# Mutating a nanobody against phosphoribosyl-AMP cyclohydrolase

The target is phosphoribosyl-AMP cyclohydrolase from *Caulobacter* sp.

Target sequence: MTVSSIFPPAADKTALERGAAIMPRFDANGLVAAIAQHADTGEILMFAWMNDEALKLTLDTGIAHYFSRSRNSLWKKGETSGQLQIVTELRIDCDQDAVLIKVRPQGDGGACHVGFRSCFYRVWENGALVEREA

Starting nanobody sequence: DVQLVESGGGLVQAGGSLGLSCAASGTTYEYKYMGWYRQAPGKQREMVATSRSDRSPIYADSAKGRFTISRDNAKNTVYLQMNSLKPEDTAVYYCNYRYGRGDGDDVAYWGQGTQVTVSS

Here is the predicted structure of the unmutated complex.
């Protein structure tokens, strides 16, 4: 629904799914989903959102940028804390509404504000969430 | 509003030891990390050691086995004991305090730095 001034709109289904152009399908809030995966271990580190500016900056700088929905603002991961995420590869899904970025975390390597290296630190087990770091 | 006071830097011979300390004021946040980073001339700031309030510390590979981070929670103070120092450890050492706010980057505070010089 939301049209970006930075990226071309989707031309047709073939261009969207098989073409060479990046044509992100931003949702009604101007966002695409973003998954960060550790480039060396394969661990899924976090799930977040990117608007068109965040995606553009991520592509241009090789450093992960996200969009904070609660703060309604751009978020350069690690800018003040030193927990930068250096992008080694960016992938986009078949209908271009989600990206997967492979990153090498800097600083102490924590992706999660709670202190775990991954935000996915709880497992559903026997009717409850249990903390378990992979 | 968080203030960090570092001390303990100086000149030391290779193979020697130094202890650094950093006292933080003005905070009681639940998920907080205190630690040490260093920056040599012409290089980017790098993590040396991070104390986590509810888990074991994290060390850079260059620090493992030689440096020990410890914490006095009552004094909001973190210490770095540096042994077997090498000339490549020469840098300005910065105390770091950070805490998470959830959906955004952590809030981080940095000390002014203390010079550590290791002579051959």
């Amino acid at each position: 629904m939301t049209v970006s001034s930075i990226f071309p709109p989707a031309a047709d289904k073939t261009a969207l799914e098989r073409g060479a152009a990046i044509m992100p399908r931003f949702d009604a809030n101007g966002l695409v989903a973003a998954i960060a995966q550790h480039a060396d271990t394969g661990e899924i580190l976090m799930f977040a959102w990117m608007n068109d500016e965040a995606l553009k900056l991520t592509l241009d700088t090789g450093i992960a940028h996200y969009f904070s929905r609660s703060r309604n603002s751009l978020w350069k991961k690690g800018e003040t804390s030193g927990q930068l995420q250096i992008v080694t590869e960016l992938r986009i899904d078949c209908d271009q509404d989600a990206v997967l970025i492979k990153v090498r975390p800097q600083g102490d390597g924590g992706a999660c504000h709670v202190g775990f290296r991954s935000c996915f630190y709880r497992v559903w087990e026997n009717g409850a969430l249990v903390e378990r770091e992979a | 509003d968080v203030q960090l006071v570092e001390s303990g830097g100086g000149l030391v011979q290779a193979g020697g030891s130094l202890g650094l300390s950093c006292a933080a004021s003005g905070t009681t946040y639940e998920y907080k990390y205190m630690g040490w980073y260093r920056q040599a001339p012409g290089k980017q700031r790098e993590m040396v050691a991070t104390s986590r309030s509810d888990r074991s510390p994290i060390y850079a590979d260059s620090a493992k086995g030689r440096f020990t981070i410890s914490r006095d929670n009552a004094k909001n103070t973190v210490y770095l004991q540096m042994n077997s120092l090498k000339p490549e450890d020469t840098a300005v050492y910065y105390c770091n305090y950070r805490y998470g706010r959830g959906d955004g980057d952590d809030v981080a505070y940095w000390g002014q730095g203390t010079q550590v010089t290791v002579s051959s």

All structures and binding outcomes described here are computed predictions, not measurements.

## K32P and A108G

With K32P in CDR1 and A108G in CDR3, the first mutant comes out far ahead of the starting design in the prediction. Neither lysine nor proline at nanobody position 32 keeps steady contact with the target. The nanobody's Ala108 rests against target Ser81, whereas Gly108 makes a backbone hydrogen bond to target Thr80. Nearby, nanobody Gly104 gains a backbone bond to target Lys77, although nanobody Asp103 loses some contacts.

Removing the methyl group may let the loop settle closer, but the mutations' separate effects are unknown. Both enter the baseline, the best design so far.

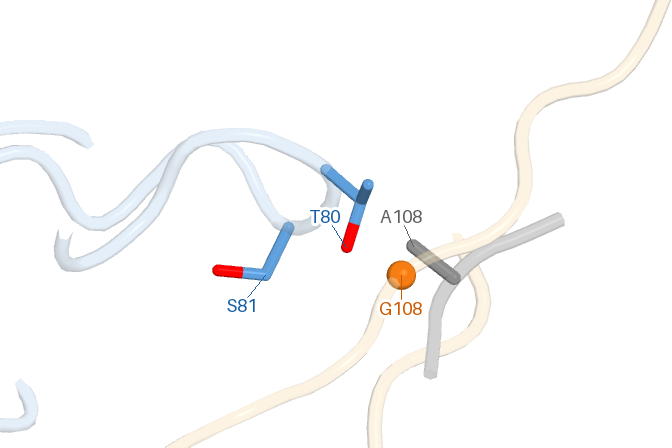
A108G beside target Thr80 and Ser81, with the old side chain gray, the new residue orange and target residues blue. Throughout, dashed lines are the polar contacts of just the one model drawn; a bond that most other predictions lack is treated as absent in the text.

## D105Q

The CDR3 mutation D105Q makes the nanobody more likely to bind, by the model. The aspartate forms a salt bridge with target Arg71 and lies against target Trp75. Glutamine hydrogen-bonds to the arginine and packs against both residues, suggesting that a longer polar side chain is worth more here than a complementary charge. D105Q joins the baseline.

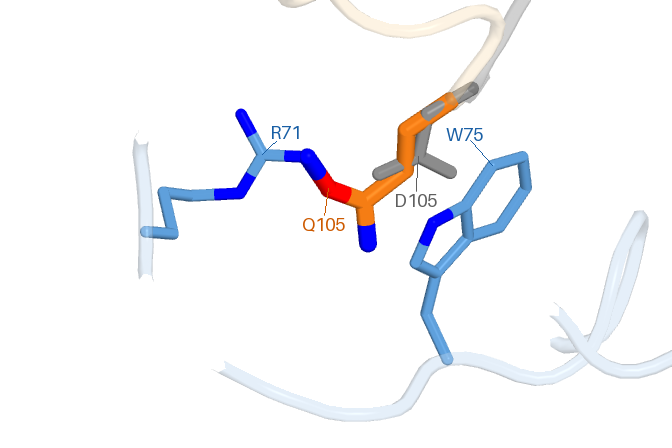
D105Q with target Arg71 and Trp75.

## T50V and D103V

Combining T50V in CDR2 with D103V in CDR3 puts the mutant far behind in the prediction. In the baseline, nanobody Thr50 hydrogen-bonds to target Asp108, and nanobody Asp103 to target Ser68 and Ser70. The mutant cannot be placed reliably on the target. Valine side chains make no hydrogen bonds, so either loss could be responsible. Neither mutation is kept.

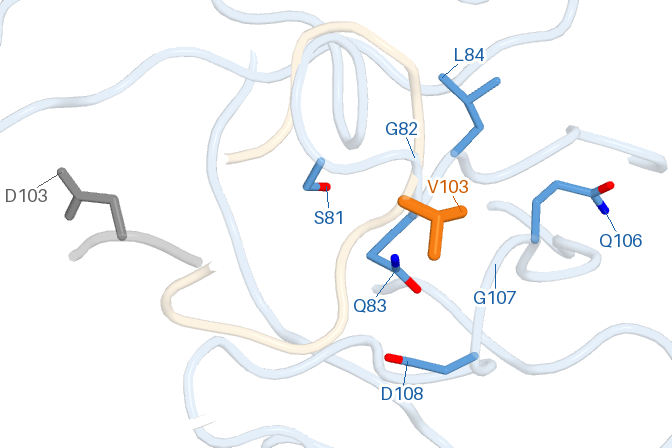
D103V, overlaid on the baseline pose, with target residues including Ser81, Gln83 and Asp108.

## I58R

The CDR2 mutant I58R is less likely to bind, by the model. Isoleucine only grazes target Asp108, while arginine packs against it, forms a salt bridge and hydrogen-bonds to the backbone of target Gly115. These apparently favorable contacts do not explain the decline. The baseline keeps Ile58.

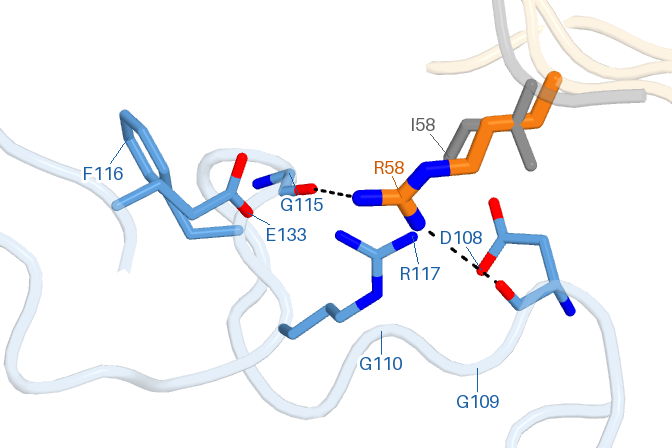
I58R with target residues including Asp108, Gly115 and Phe116.

## T50L and Y109H

T50L in CDR2 and Y109H in CDR3 together come out far behind in the prediction, with no dependable binding pose. Leucine cannot reproduce the threonine's hydrogen bond to target Asp108, while nanobody Tyr109 only brushes target Thr80. Suspicion falls on the missing threonine hydroxyl, as it can for T50V, but neither mutant isolates it. The baseline stands.

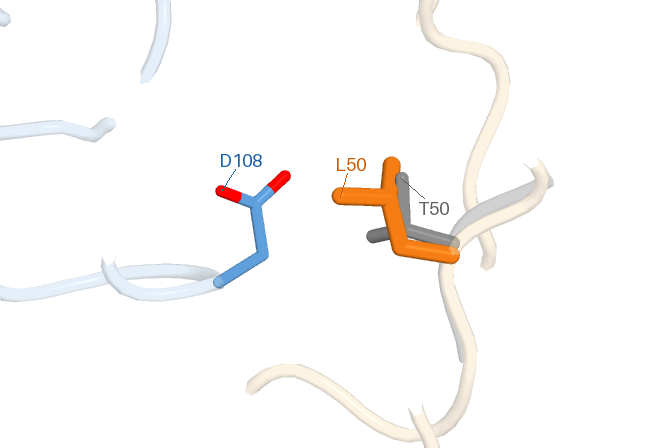
T50L, overlaid on the baseline pose, beside target Asp108.

## N96Y and R101Y

The CDR3 pair N96Y and R101Y comes out about level with the baseline in the prediction. Nanobody Asn96 scarcely reaches target Ser81, whereas Tyr96 hydrogen-bonds to target Asp108, which loses its bond to nanobody Thr50. Tyrosine at nanobody position 101 still lies against target Arg71, removing a close pairing of positive charges but losing a backbone hydrogen bond. Gains and losses may cancel, and neither mutation is carried forward.

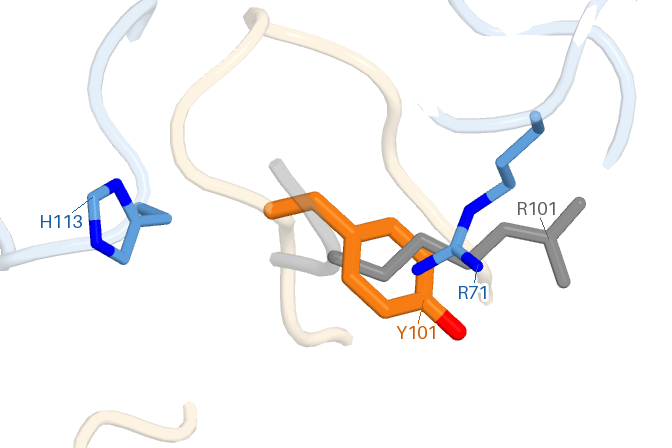
R101Y with target Arg71 and His113.

## R55F and D106N

With R55F in CDR2 and D106N in CDR3, the nanobody is far less likely to bind, by the model. In the baseline, its Arg55 leans on target Phe116, and its Asp106 makes a salt bridge to target Lys77 and a hydrogen bond to target Ser81. The mutant finds no convincing pose. Losing the salt bridge is a plausible cause, though R55F may also matter. Both are discarded.

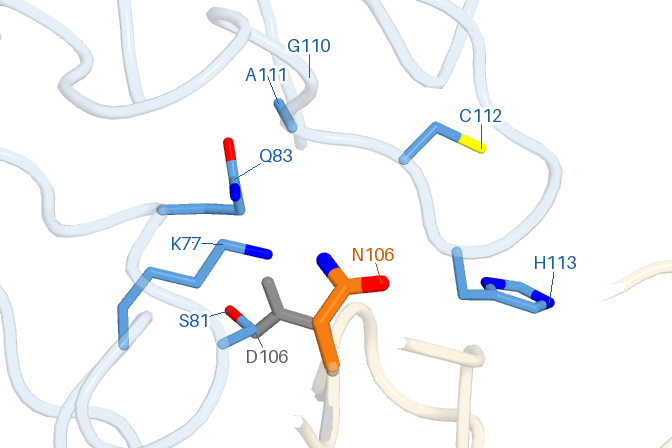
D106N with target residues including Lys77, Ser81 and Gln83.

## D54R and Q105D

Pairing D54R in CDR2 with the reversion Q105D leaves the mutant behind in the prediction. Nanobody position 54 has no lasting target contact either way. Aspartate at 105 restores the salt bridge with target Arg71 but gives up the packing against it. This agrees with the earlier preference for glutamine, although the charge reversal at 54 may contribute. The baseline is unchanged.

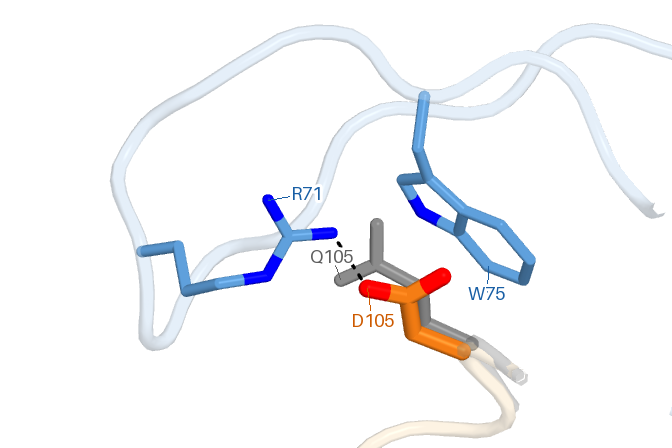
Q105D with target Arg71 and Trp75.

## I58L and G108F

The mutant carrying I58L in CDR2 and G108F in CDR3 falls far behind in the prediction. Beforehand, nanobody Ile58 lightly touches target Asp108, and nanobody Gly108 bonds through its backbone to target Thr80. Afterward, no reliable pose emerges. Replacing glycine with an aromatic ring seems the likelier disruption, but the pair cannot establish that. Neither is retained.

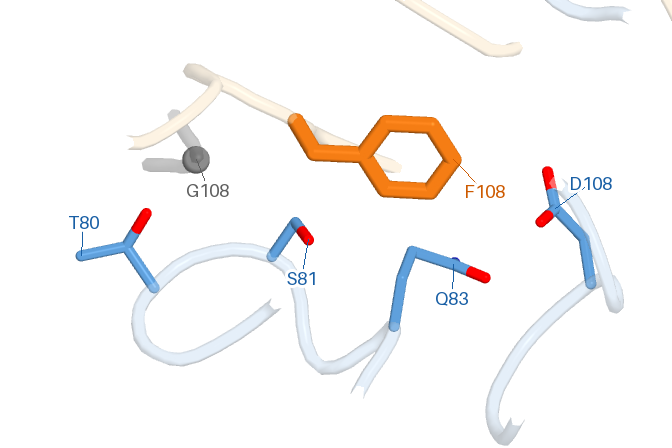
G108F with target Thr80, Ser81, Gln83 and Asp108.

## Y33F and G104A

Y33F in CDR1 and G104A in CDR3 make binding less likely, by the model. Phenylalanine packs against target Val114 and Gly115 but lacks the tyrosine's hydrogen bond to the Gly115 backbone. The backbone at nanobody position 104 switches partners from target Lys77 to His113, and nanobody Asp103 loses some contact with target Ser68 and Ser70. A shifted CDR3 might explain the result, but neither mutation can be singled out. Both are dropped.

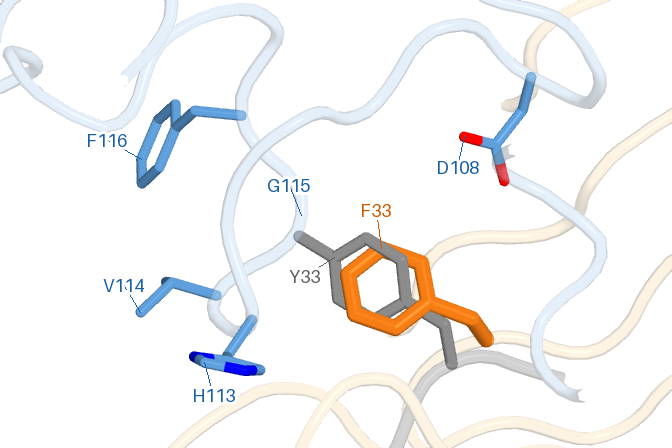
Y33F with target residues including Val114 and Gly115.

## Y33A

The single CDR1 mutation Y33A comes out ahead in the prediction. Alanine gives up the tyrosine's contacts with target Gly115 and makes no steady ones itself. However, nanobody Arg52 now packs against Gly115 and bonds to its backbone, while nanobody Tyr31 settles against target Val114. Removing the ring apparently makes room for neighbors to engage this loop. Y33A enters the baseline.

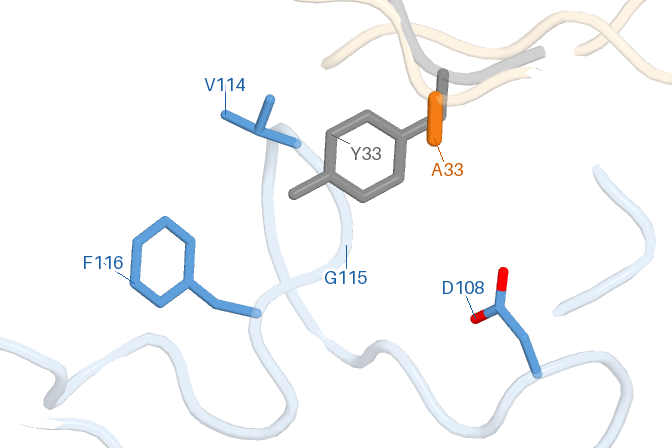
Y33A with target Asp108, Val114, Gly115 and Phe116.

## R101L

The CDR3 mutant R101L is about as likely to bind as the baseline, by the model. Leucine preserves both the packing and the backbone hydrogen bond with target Arg71. Removing the positive charge brings no clear benefit, suggesting that repulsion between the arginines costs little. The baseline retains Arg101.

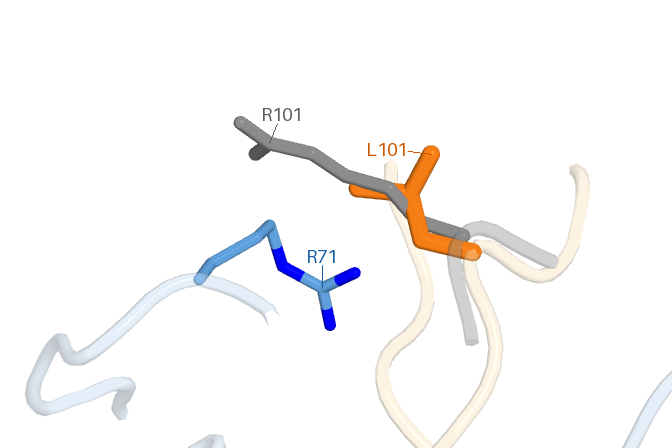
R101L beside target Arg71.

## V107Q

V107Q, in CDR3, comes out behind in the prediction. Both side chains merely skim target Thr80 and Ser81. Elsewhere, nanobody Asp103 and Asp106 gain hydrogen bonds, but nanobody Arg101 loses its hold on target Arg71, and nanobody Ile58 its packing on target Asp108. The cost may therefore be indirect, through loop shape. Valine stays.

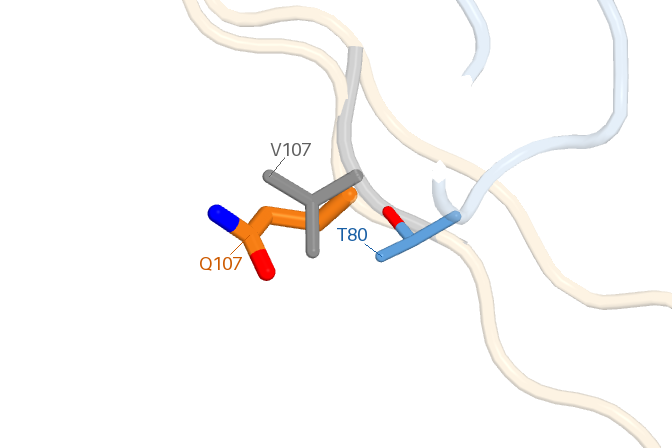
V107Q beside target Thr80.

## G108H

G108H alone makes the nanobody far less likely to bind, by the model. Glycine's backbone hydrogen-bonds to target Thr80, whereas the histidine mutant has no trustworthy pose. This isolates the position's sensitivity and suggests that a large side chain does not fit. The mutation is rejected.

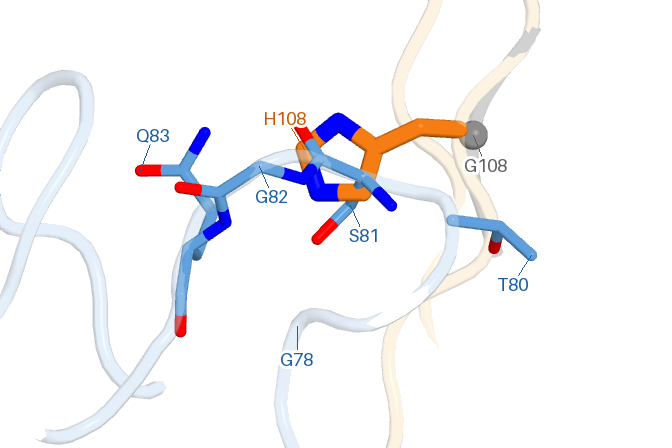
G108H, overlaid on the baseline pose, with target residues including Thr80 and Ser81.

## G108V

G108V also lands far behind in the prediction. Valine packs against target Thr80 and Ser81, but the backbone bond to Thr80 disappears, as do those from nanobody Arg101 and Gly102 to target Arg71. Taken with the alanine, phenylalanine and histidine designs, this suggests that CDR3 needs glycine's small size or backbone freedom here. Glycine remains.

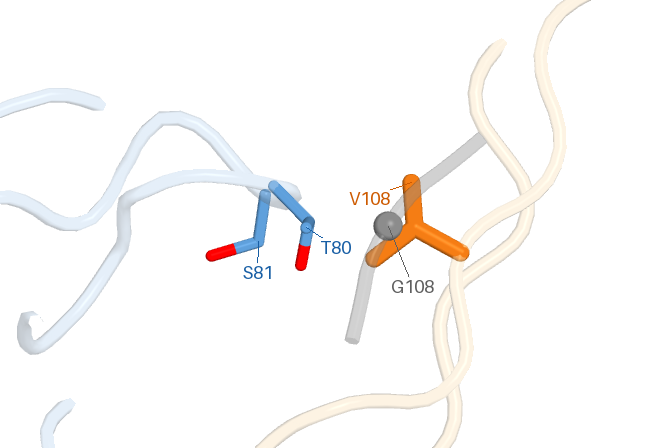
G108V with target Thr80 and Ser81.

## G104H

The CDR3 mutant G104H roughly ties with the baseline in the prediction. Histidine keeps the backbone bond to target Lys77, packs against target Met46, Trp75 and Cys119, and hydrogen-bonds to the backbone of target Phe47. There appears to be room for a ring, yet the added contacts yield no clear gain. The mutation is not adopted.

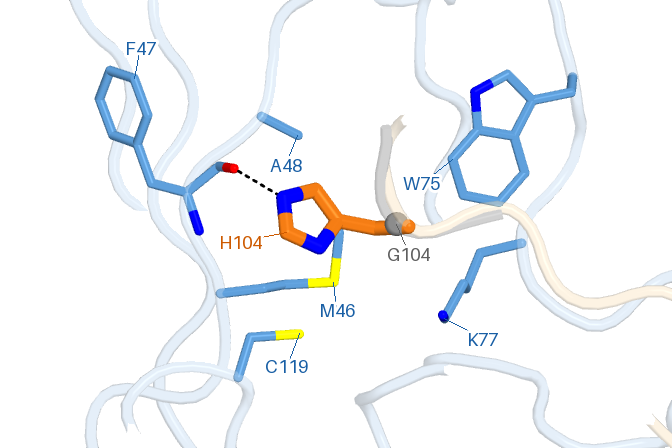
G104H with target Met46, Phe47, Ala48, Trp75, Lys77 and Cys119.

## K32P, Y33A, D105Q and A108G together

The best design carries these four mutations. It comes out far ahead of the starting nanobody in the prediction, with moderate confidence in its modelled interface.

Final sequence: DVQLVESGGGLVQAGGSLGLSCAASGTTYEYPAMGWYRQAPGKQREMVATSRSDRSPIYADSAKGRFTISRDNAKNTVYLQMNSLKPEDTAVYYCNYRYGRGDGQDVGYWGQGTQVTVSS

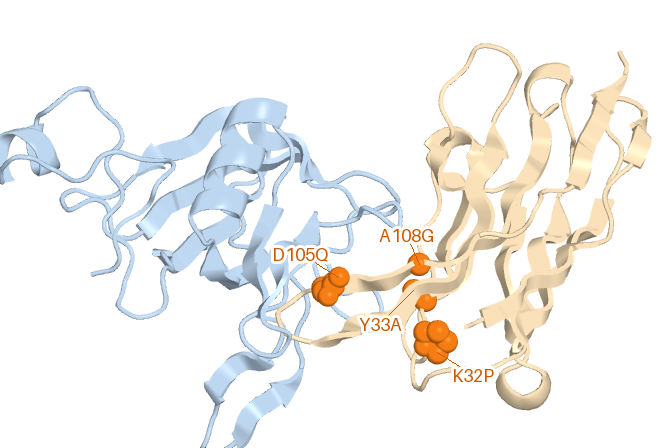
The final complex, with the target pale blue, the nanobody pale orange and side chains that differ from the start as orange spheres.

The predictions favor a largely polar CDR3 that also bonds through its backbone. Nanobody Asp103 engages target Ser68 and Ser70, and nanobody Gln105 lies against target Arg71 and Trp75. Salt bridges join nanobody Asp106 to target Lys77 and nanobody Arg98 to target Asp108. Outside CDR3, the favored design keeps a hydroxyl at position 50 for target Asp108, and has a small residue at 33, which seems to let its Arg52 reach target Gly115.

Nanobody position 101 tolerates leucine, and 104 histidine, without predicted gain. The clearest thing to avoid is replacing the nanobody's Gly108, followed by arginine at 58 and glutamine at 107. The predictions also favor keeping the polar groups of its Thr50, Asp103 and Asp106, although that evidence comes only from paired mutations.